# Side-chain chemistry at the interface of a minibinder and a Rhizobium glyoxalase

The site considered here, on a glyoxalase from Rhizobium, poses a problem of mixed chemistry. A loop presents proline and tryptophan, while nearby strands place tyrosine and leucine among hydroxyl groups and positively charged arginines. A binder must cover the nonpolar surfaces while compensating any polar groups that it takes out of water.

Target sequence: MSGDPDRIEVLPVLPSLDIAETLAFYRDQLGFAKIVHQTPDYLILRRGEMELHFWLTDDRSLPEKTSVYLRGGGIAALHAEYRTKGVSRLSDMEVRPWNMEEFYIHDPHGNLLRFGRIPQP

Starting minibinder, 93 residues: QSLEERVERLLRRIFRSLNRLERFLEEQAQHPLNFMDRQSLGHAERYLEEVLEEIAWYEENAAESEEARRLFEEAERRARAALERARRIRRAQ

The two are predicted to dock like this:
């Protein structure tokens, strides 16, 4: 639990074309196992300190133009886990020209998840 | 670790990054930018701005040798050129 009631968090709210399909992907492949809230048109999932919201839309273009950037040293362990699981649409992890070590995933509807950390020496 | 050692590590990182950025920008100039490419270009621009800030700080506060000074000047020239190129690529879209 984060513990500080006065702390302000910024939480991504991503479009979903199908809430059940989104739930299956994020829970079963990406490990967001805590279902905080679920209705036919809204979903809140957590994995550790990562919390994502999803809203239902029929506009197929919105997920393809939406992204979130997740930053932290722990992404290397996530990538190794995701590779072992065979997560769909998982990129390799590599040091990018802007000196961030990154990988990315597209969810089933096209939302882009980018994961980055400062490269280790 | 000494200041000289920190400066050497910084310069190695900067030149490695500039080599990678110049190749990345050359590739990006050859095709239209998709959604991810536009984000990547923004990251490159921001990083180049940070490199220029680091160079300025070390030139004011830490550059001890003529060799280090010349390397910082070269790094600055290349970083500014790369940043200008990134901005031209964005504008061309």
């Amino acid at each position: 639990m984060s513990g500080d009631p006065d702390r302000i968090e910024v939480l991504p709210v991503l479009p979903s074309l199908d809430i059940a399909e989104t739930l299956a992907f994020y829970r079963d492949q990406l490990g967001f196992a805590k279902i905080v809230h679920q209705t036919p048109d809204y979903l809140i999932l957590r994995r550790g300190e990562m919390e994502l919201h999803f809203w239902l839309t029929d506009d197929r273009s919105l997920p393809e133009k939406t992204s979130v950037y997740l930053r932290g040293g722990g992404i290397a362990a996530l990538h190794a886990e995701y590779r072992t699981k065979g997560v769909s649409r998982l990129s390799d992890m590599e040091v990018r020209p802007w000196n961030m070590e990154e990988f990315y995933i597209h969810d089933p509807h096209g939302n882009l998840l980018r994961f980055g950390r400062i490269p280790q020496p | 670790q000494s200041l000289e050692e920190r400066v050497e590590r910084l310069l190695r990182r900067i030149f490695r990054s500039l080599n990678r950025l110049e190749r990345f920008l050359e590739e990006q100039a050859q095709h239209p930018l998709n959604f991810m490419d536009r984000q990547s270009l923004g990251h490159a621009e921001r990083y180049l701005e940070e490199v220029l800030e680091e160079i300025a700080w070390y030139e004011e506060n830490a550059a001890e040798s003529e060799e280090a000074r010349r390397l910082f000047e070269e790094a600055e020239r290349r970083a500014r050129a790369a940043l200008e190129r990134a901005r031209r690529i964005r504008r061309a879209q």

The binder's first helix meets the target loop, with R20, L21 and F24 against P97. Its second helix, from F35 to Y47, lies across the strands and reaches W98 and N99 of the same loop. Throughout, residues cited with numbers below 50 belong to the binder, and those from 64 upward to the target.

Each variant is built on the best design so far, called the baseline, and compared with it. All structures and effects on binding are computed, and none is an experimental measurement.

## S17->N/M36->Y

S17 on the first helix only grazes the target's P97 and N99, while M36 on the second rests against Y104 and L112. With asparagine and tyrosine in their places, predicted binding is essentially unchanged. N17 remains peripheral, and Y36 keeps the methionine's partners while also reaching R114. Position 36 appears to have room for a ring, but the starting design remains the baseline.

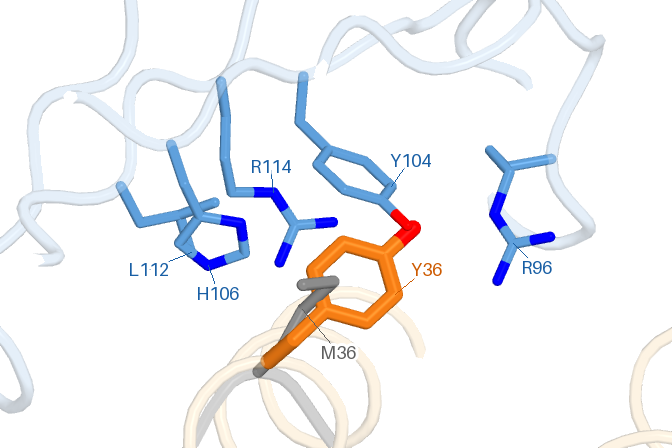
M36->Y near Y104, L112 and R114, with the old side chain in gray, the new one in orange and target residues in blue. Dashes in these pictures mark polar contacts in a single prediction; the description keeps to bonds found in a majority of the models.

## S40->Q

S40, on the second helix, touches the target's W98 and hydrogen-bonds to R114. Replacing it with glutamine is predicted to weaken binding greatly. No reliable bound arrangement emerges, so the cause is uncertain, although the longer amide may not fit where the small hydroxyl does.

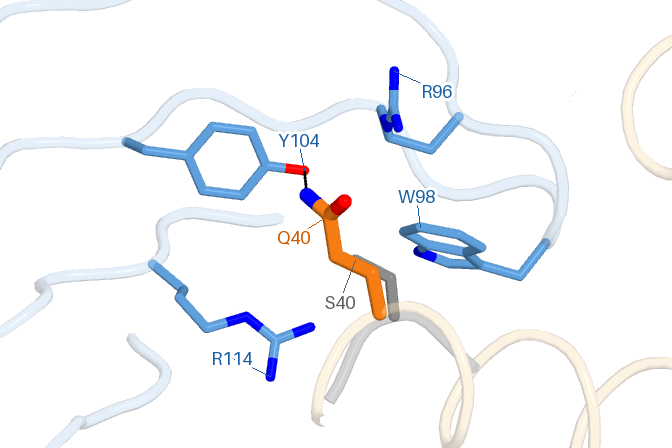
S40->Q beside the target's R96, W98, Y104 and R114.

## L21->V/F24->M

L21 lies against the target's P97, and F24 covers both P97 and W98. When they become valine and methionine, the modelled interaction gets much weaker, and the binder cannot be placed with confidence. A shorter side chain and the loss of a ring plausibly leave the loop poorly covered, but either mutation could be responsible.

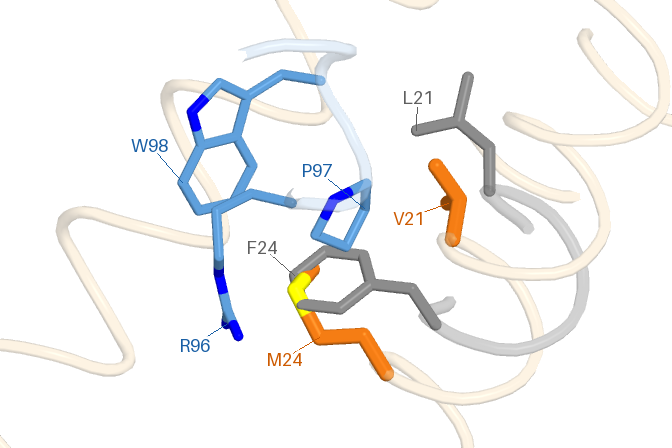
L21->V/F24->M with the target's R96, P97 and W98.

## R20->E

Glutamate reverses the charge of R20, which leans on the target's P97. The variant is predicted to bind about as well as the baseline and is not retained. E20 still touches P97, suggesting that this contact depends on the side chain's methylene groups more than on its charged tip.

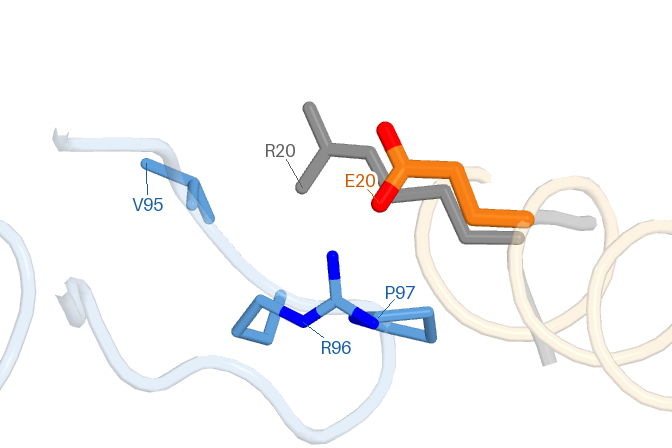
R20->E alongside the target's V95, R96 and P97.

## H43->F

H43, on the second helix, sits against the target's aromatic Y69 and W98. Phenylalanine here is predicted to strengthen binding, and it enters the baseline. F43 keeps both neighbours and adds R114. A larger, nonpolar ring probably suits these aromatic surroundings better than imidazole, and it may also interact favorably with the arginine's flat, charged end.

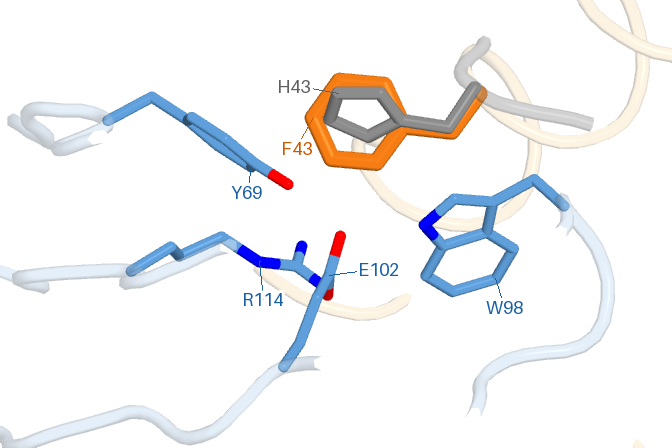
H43->F among the target's Y69, W98, E102 and R114.

## R20->V/F35->M

In the new baseline, R20 touches the target's V95 and P97, and F35 spans K65, T66, S67 and L112. Predicted binding is weaker with valine and methionine at these positions. V20 reaches only P97, whereas M35 retains all of the phenylalanine's partners. The cost may lie in valine's shorter reach or in exchanging a rigid ring for a flexible chain, and neither mutation is kept.

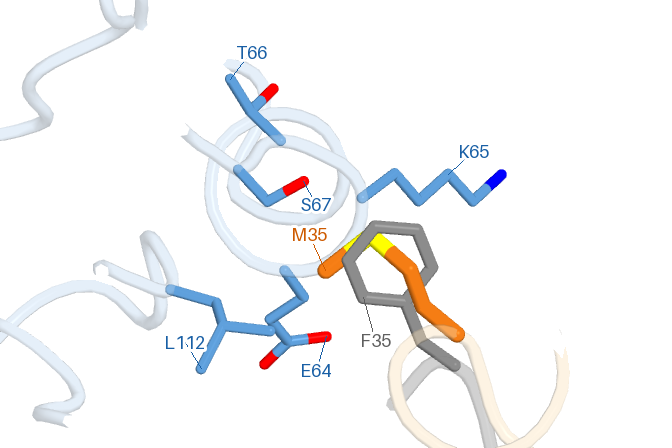
F35->M against the target's K65, T66, S67 and L112.

## Q39->G

The binder's Q39 hydrogen-bonds to S67 and R114 on the target's strands. Glycine in its place is predicted to diminish binding sharply. There is no dependable model of this complex, but glycine has no side chain to offer and also tends to destabilize helices, so both effects may contribute.

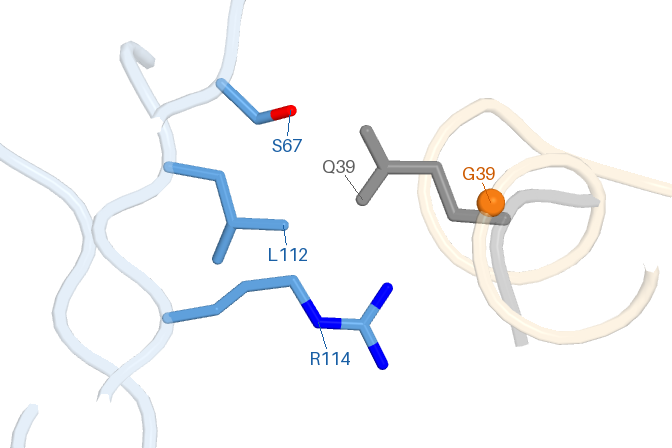
Q39->G facing the target's S67, L112 and R114.

## S40->D

Aspartate puts a negative charge where S40 contacts the target's W98 and hydrogen-bonds to R114. The modelled interaction gets stronger, and D40 joins F43 in the baseline. The new carboxylate forms salt bridges with R96 and R114 while the residue stays against W98. Unlike glutamine, aspartate is both compact and complementary in charge to the arginines, which likely explains their opposite outcomes.

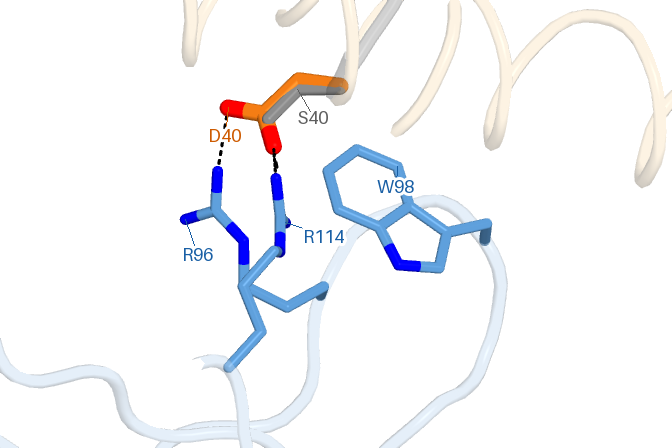
S40->D with the target's R96, W98 and R114.

## D40->E/Y47->F

This variant lengthens the acid that bridges the target's R96 and R114, and removes the hydroxyl from Y47, which lies on W98 and N99. It is predicted to bind worse and is set aside. E40 preserves the salt bridges and F47 the loop contacts, but the binder's F35 loses touch with L112. The longer acid may shift the second helix, though a contribution from the missing hydroxyl cannot be excluded.

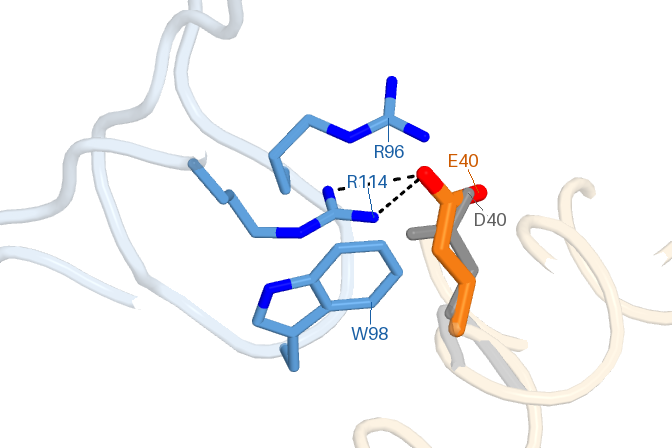
D40->E near the target's R96, W98 and R114.

## M36->N

M36 now lies against the target's Y104, L112 and R114. With asparagine there, predicted binding is much weaker. N36 touches only L112, and the binder's Q39 loses its hydrogen bond to R114. A short polar side chain apparently cannot fill this largely nonpolar space, and the packing at position 36 may help hold Q39 in position.

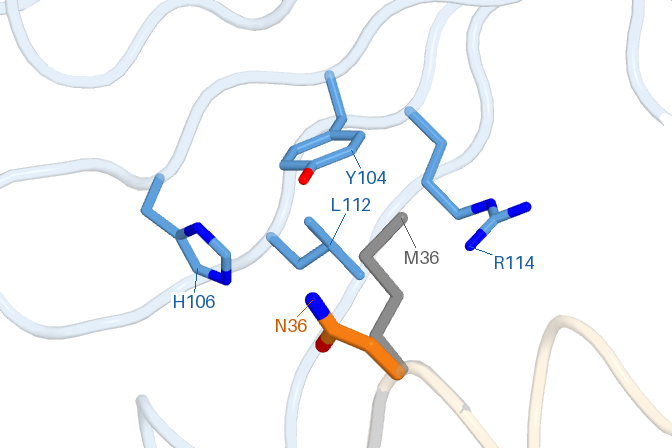
M36->N amid the target's Y104, H106, L112 and R114.

## D40->W

Tryptophan replaces the aspartate that pairs with the target's R96 and R114 beside W98. The mutation is predicted to weaken binding severely, leaving no trustworthy placement of the binder. The indole carries no charge to offer the arginines and is probably too bulky for the space.

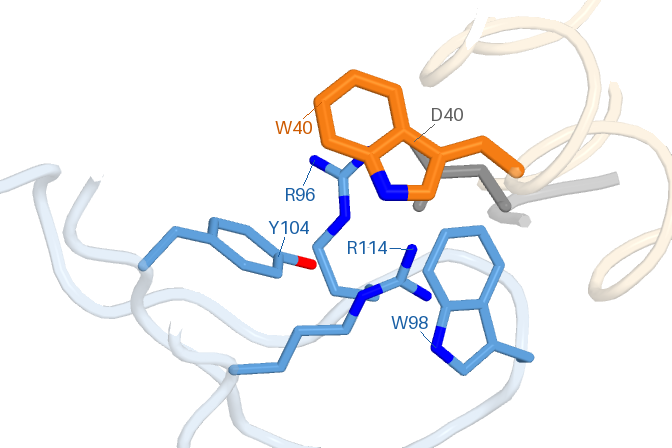
D40->W beside the target's R96, W98, Y104 and R114.

## A44->M

A44, on the second helix, makes only marginal contact with the target's W98. On extending it to methionine, the modelled interaction gets weaker. M44 reaches P97 and W98, but the binder's F24 loses contact with both. The new side chain seems to compete for a surface that the phenylalanine already covers more effectively, and alanine is retained.

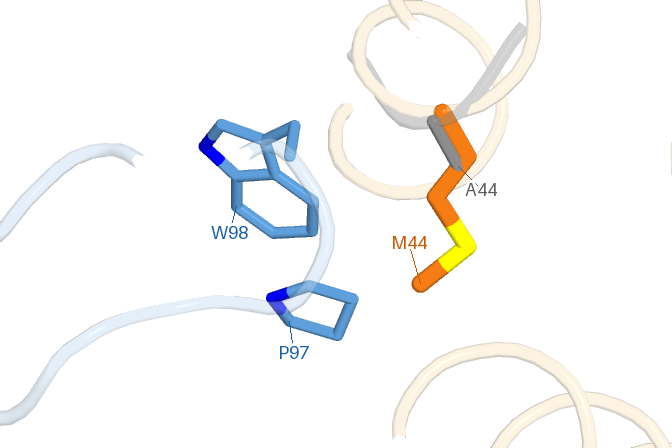
A44->M next to the target's P97 and W98.

## D40->I

Here D40, the partner of the target's R96 and R114, gives way to the branched, nonpolar isoleucine. The variant is predicted to bind far worse. Its bound geometry is too uncertain to interpret, but placing hydrocarbon against charged groups while removing their counter-charge is likely to be costly.

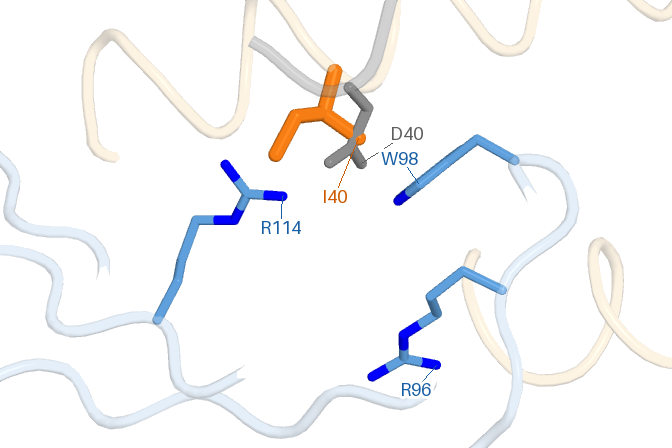
D40->I facing the target's R96, W98 and R114.

## R20->M/L21->M

R20 and L21 both rest on the target's P97, and both become methionine. Together the mutations are predicted to boost binding, and they are carried forward. M20 and M21 touch the same proline, so the contacts alone do not explain the gain. Flexible, nonpolar chains may mould more closely to its ring, although neither mutation can be credited separately.

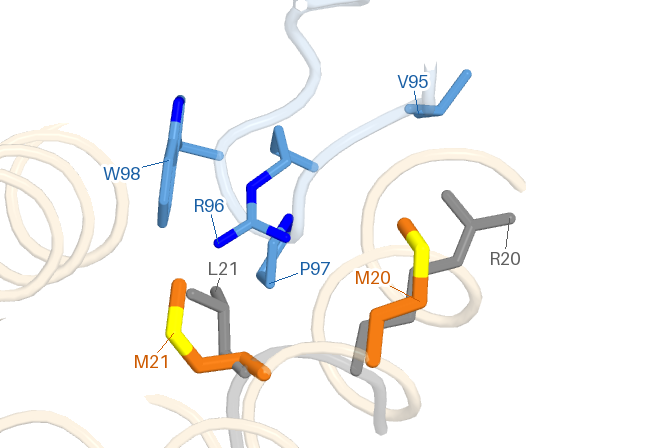
R20->M/L21->M with the target's V95, R96, P97 and W98.

## A44->I/Y47->W

Both residues are enlarged in this variant: A44, at the edge of the target's W98, and Y47, which contacts W98 and N99. Predicted binding is far weaker. I44 and W47 both meet W98, but W47 misses N99, and the binder's F24 comes away from P97 and W98. A new hydrogen bond from S17 to the P97 backbone does not compensate. As with A44->M, added bulk may displace F24, though the individual effects are unresolved.

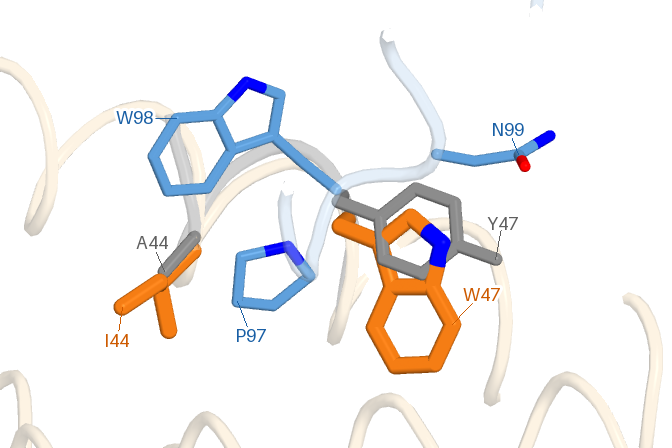
A44->I/Y47->W near the target's P97, W98 and N99.

## R13->Q

R13, on the first helix, lies against the target's N99. Substituting glutamine leaves the modelled interaction about as strong as before, and the baseline keeps arginine. Q13 maintains the contact and adds a hydrogen bond to N99, which may do little more than replace bonds that both amides would otherwise make with water.

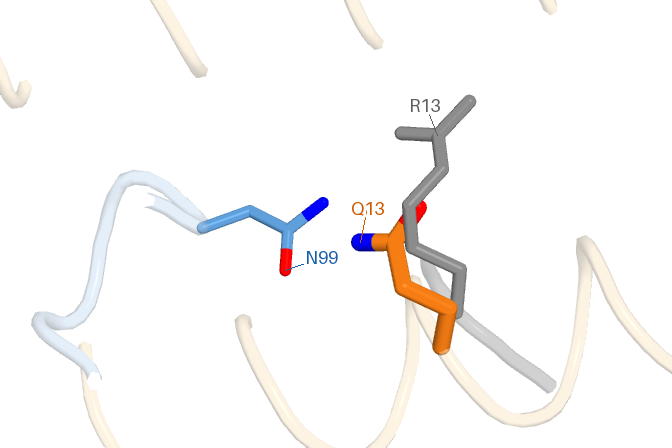
R13->Q beside the target's N99.

## D40->Y

Tyrosine substitutes a phenol for the D40 carboxylate that engages the target's R96 and R114. This is predicted to diminish binding greatly, and the complex has no well-defined model. A hydroxyl at the end of a large ring presumably cannot stand in for a compact acid, in line with the result for tryptophan.

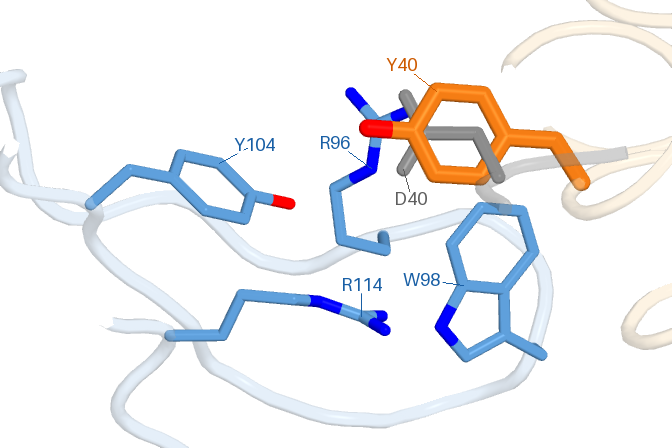
D40->Y among the target's R96, W98, Y104 and R114.

## F24->I

F24 covers P97 and W98 in the target loop, and isoleucine keeps the position nonpolar while removing the ring. The resulting design is predicted to bind much worse. I24 holds on to P97 but not W98, while the binder's S17 gains a hydrogen bond to the P97 backbone. Together with the variants at position 44, this suggests that contact between F24 and W98 is hard to replace.

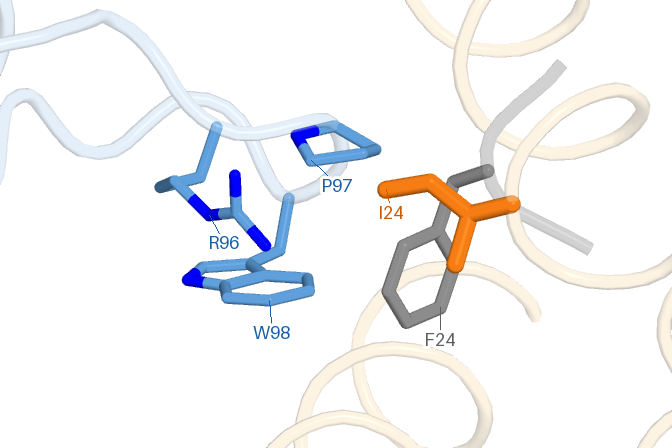
F24->I alongside the target's R96, P97 and W98.

## D40->A

Alanine removes the carboxylate through which D40 pairs with the target's R96 and R114, without adding bulk. The modelled interaction gets far weaker. A40 still touches W98, but the salt bridges disappear, and the binder's F35 loses T66, S67 and L112. Small size is evidently insufficient, and a polar link to the arginines probably helps seat the second helix.

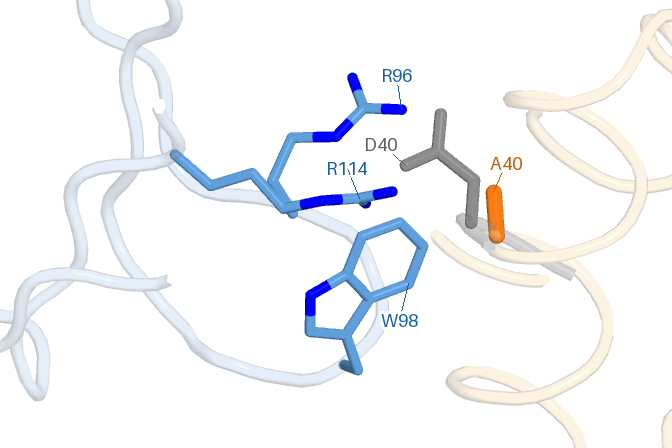
D40->A with the target's R96, W98 and R114.

## The combined design: R20->M/L21->M/S40->D/H43->F

The best design overall carries these four mutations. It is predicted to bind far better than the starting minibinder, and its interface is modelled with confidence.

Final sequence: QSLEERVERLLRRIFRSLNMMERFLEEQAQHPLNFMDRQDLGFAERYLEEVLEEIAWYEENAAESEEARRLFEEAERRARAALERARRIRRAQ

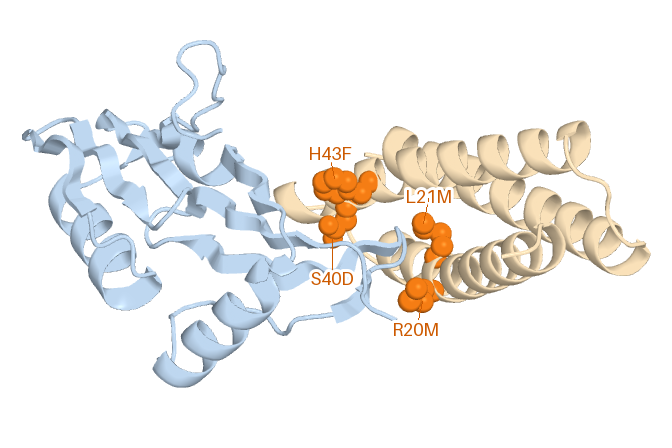
The whole final complex, with the target in pale blue, the binder in pale orange and the side chains that differ from the start as orange spheres.

The predictions favor a compact polar centre surrounded by nonpolar packing. At that centre, binder position 40 is best served by aspartate, which pairs with the target's R96 and R114, while Q39 hydrogen-bonds to S67 and R114. Around it, F43 meets Y69, W98 and R114, and a long, largely nonpolar residue at position 36 covers Y104 and L112. F35 and Y47 flank this stretch of helix, although neither is tested on its own.

On the first helix, the models favor phenylalanine at position 24, against both P97 and W98, and the pair of methionines at 20 and 21 against P97. R13 and R16 contact the target's N99, where an added hydrogen bond from position 13 brings no predicted gain.

The predictions disfavor bulky or nonpolar residues at position 40, removal of the side chain at 39, a short polar residue at 36 and loss of the ring at 24. They also favor keeping position 44 small, since extra contact there appears to come at the expense of F24 on the target loop.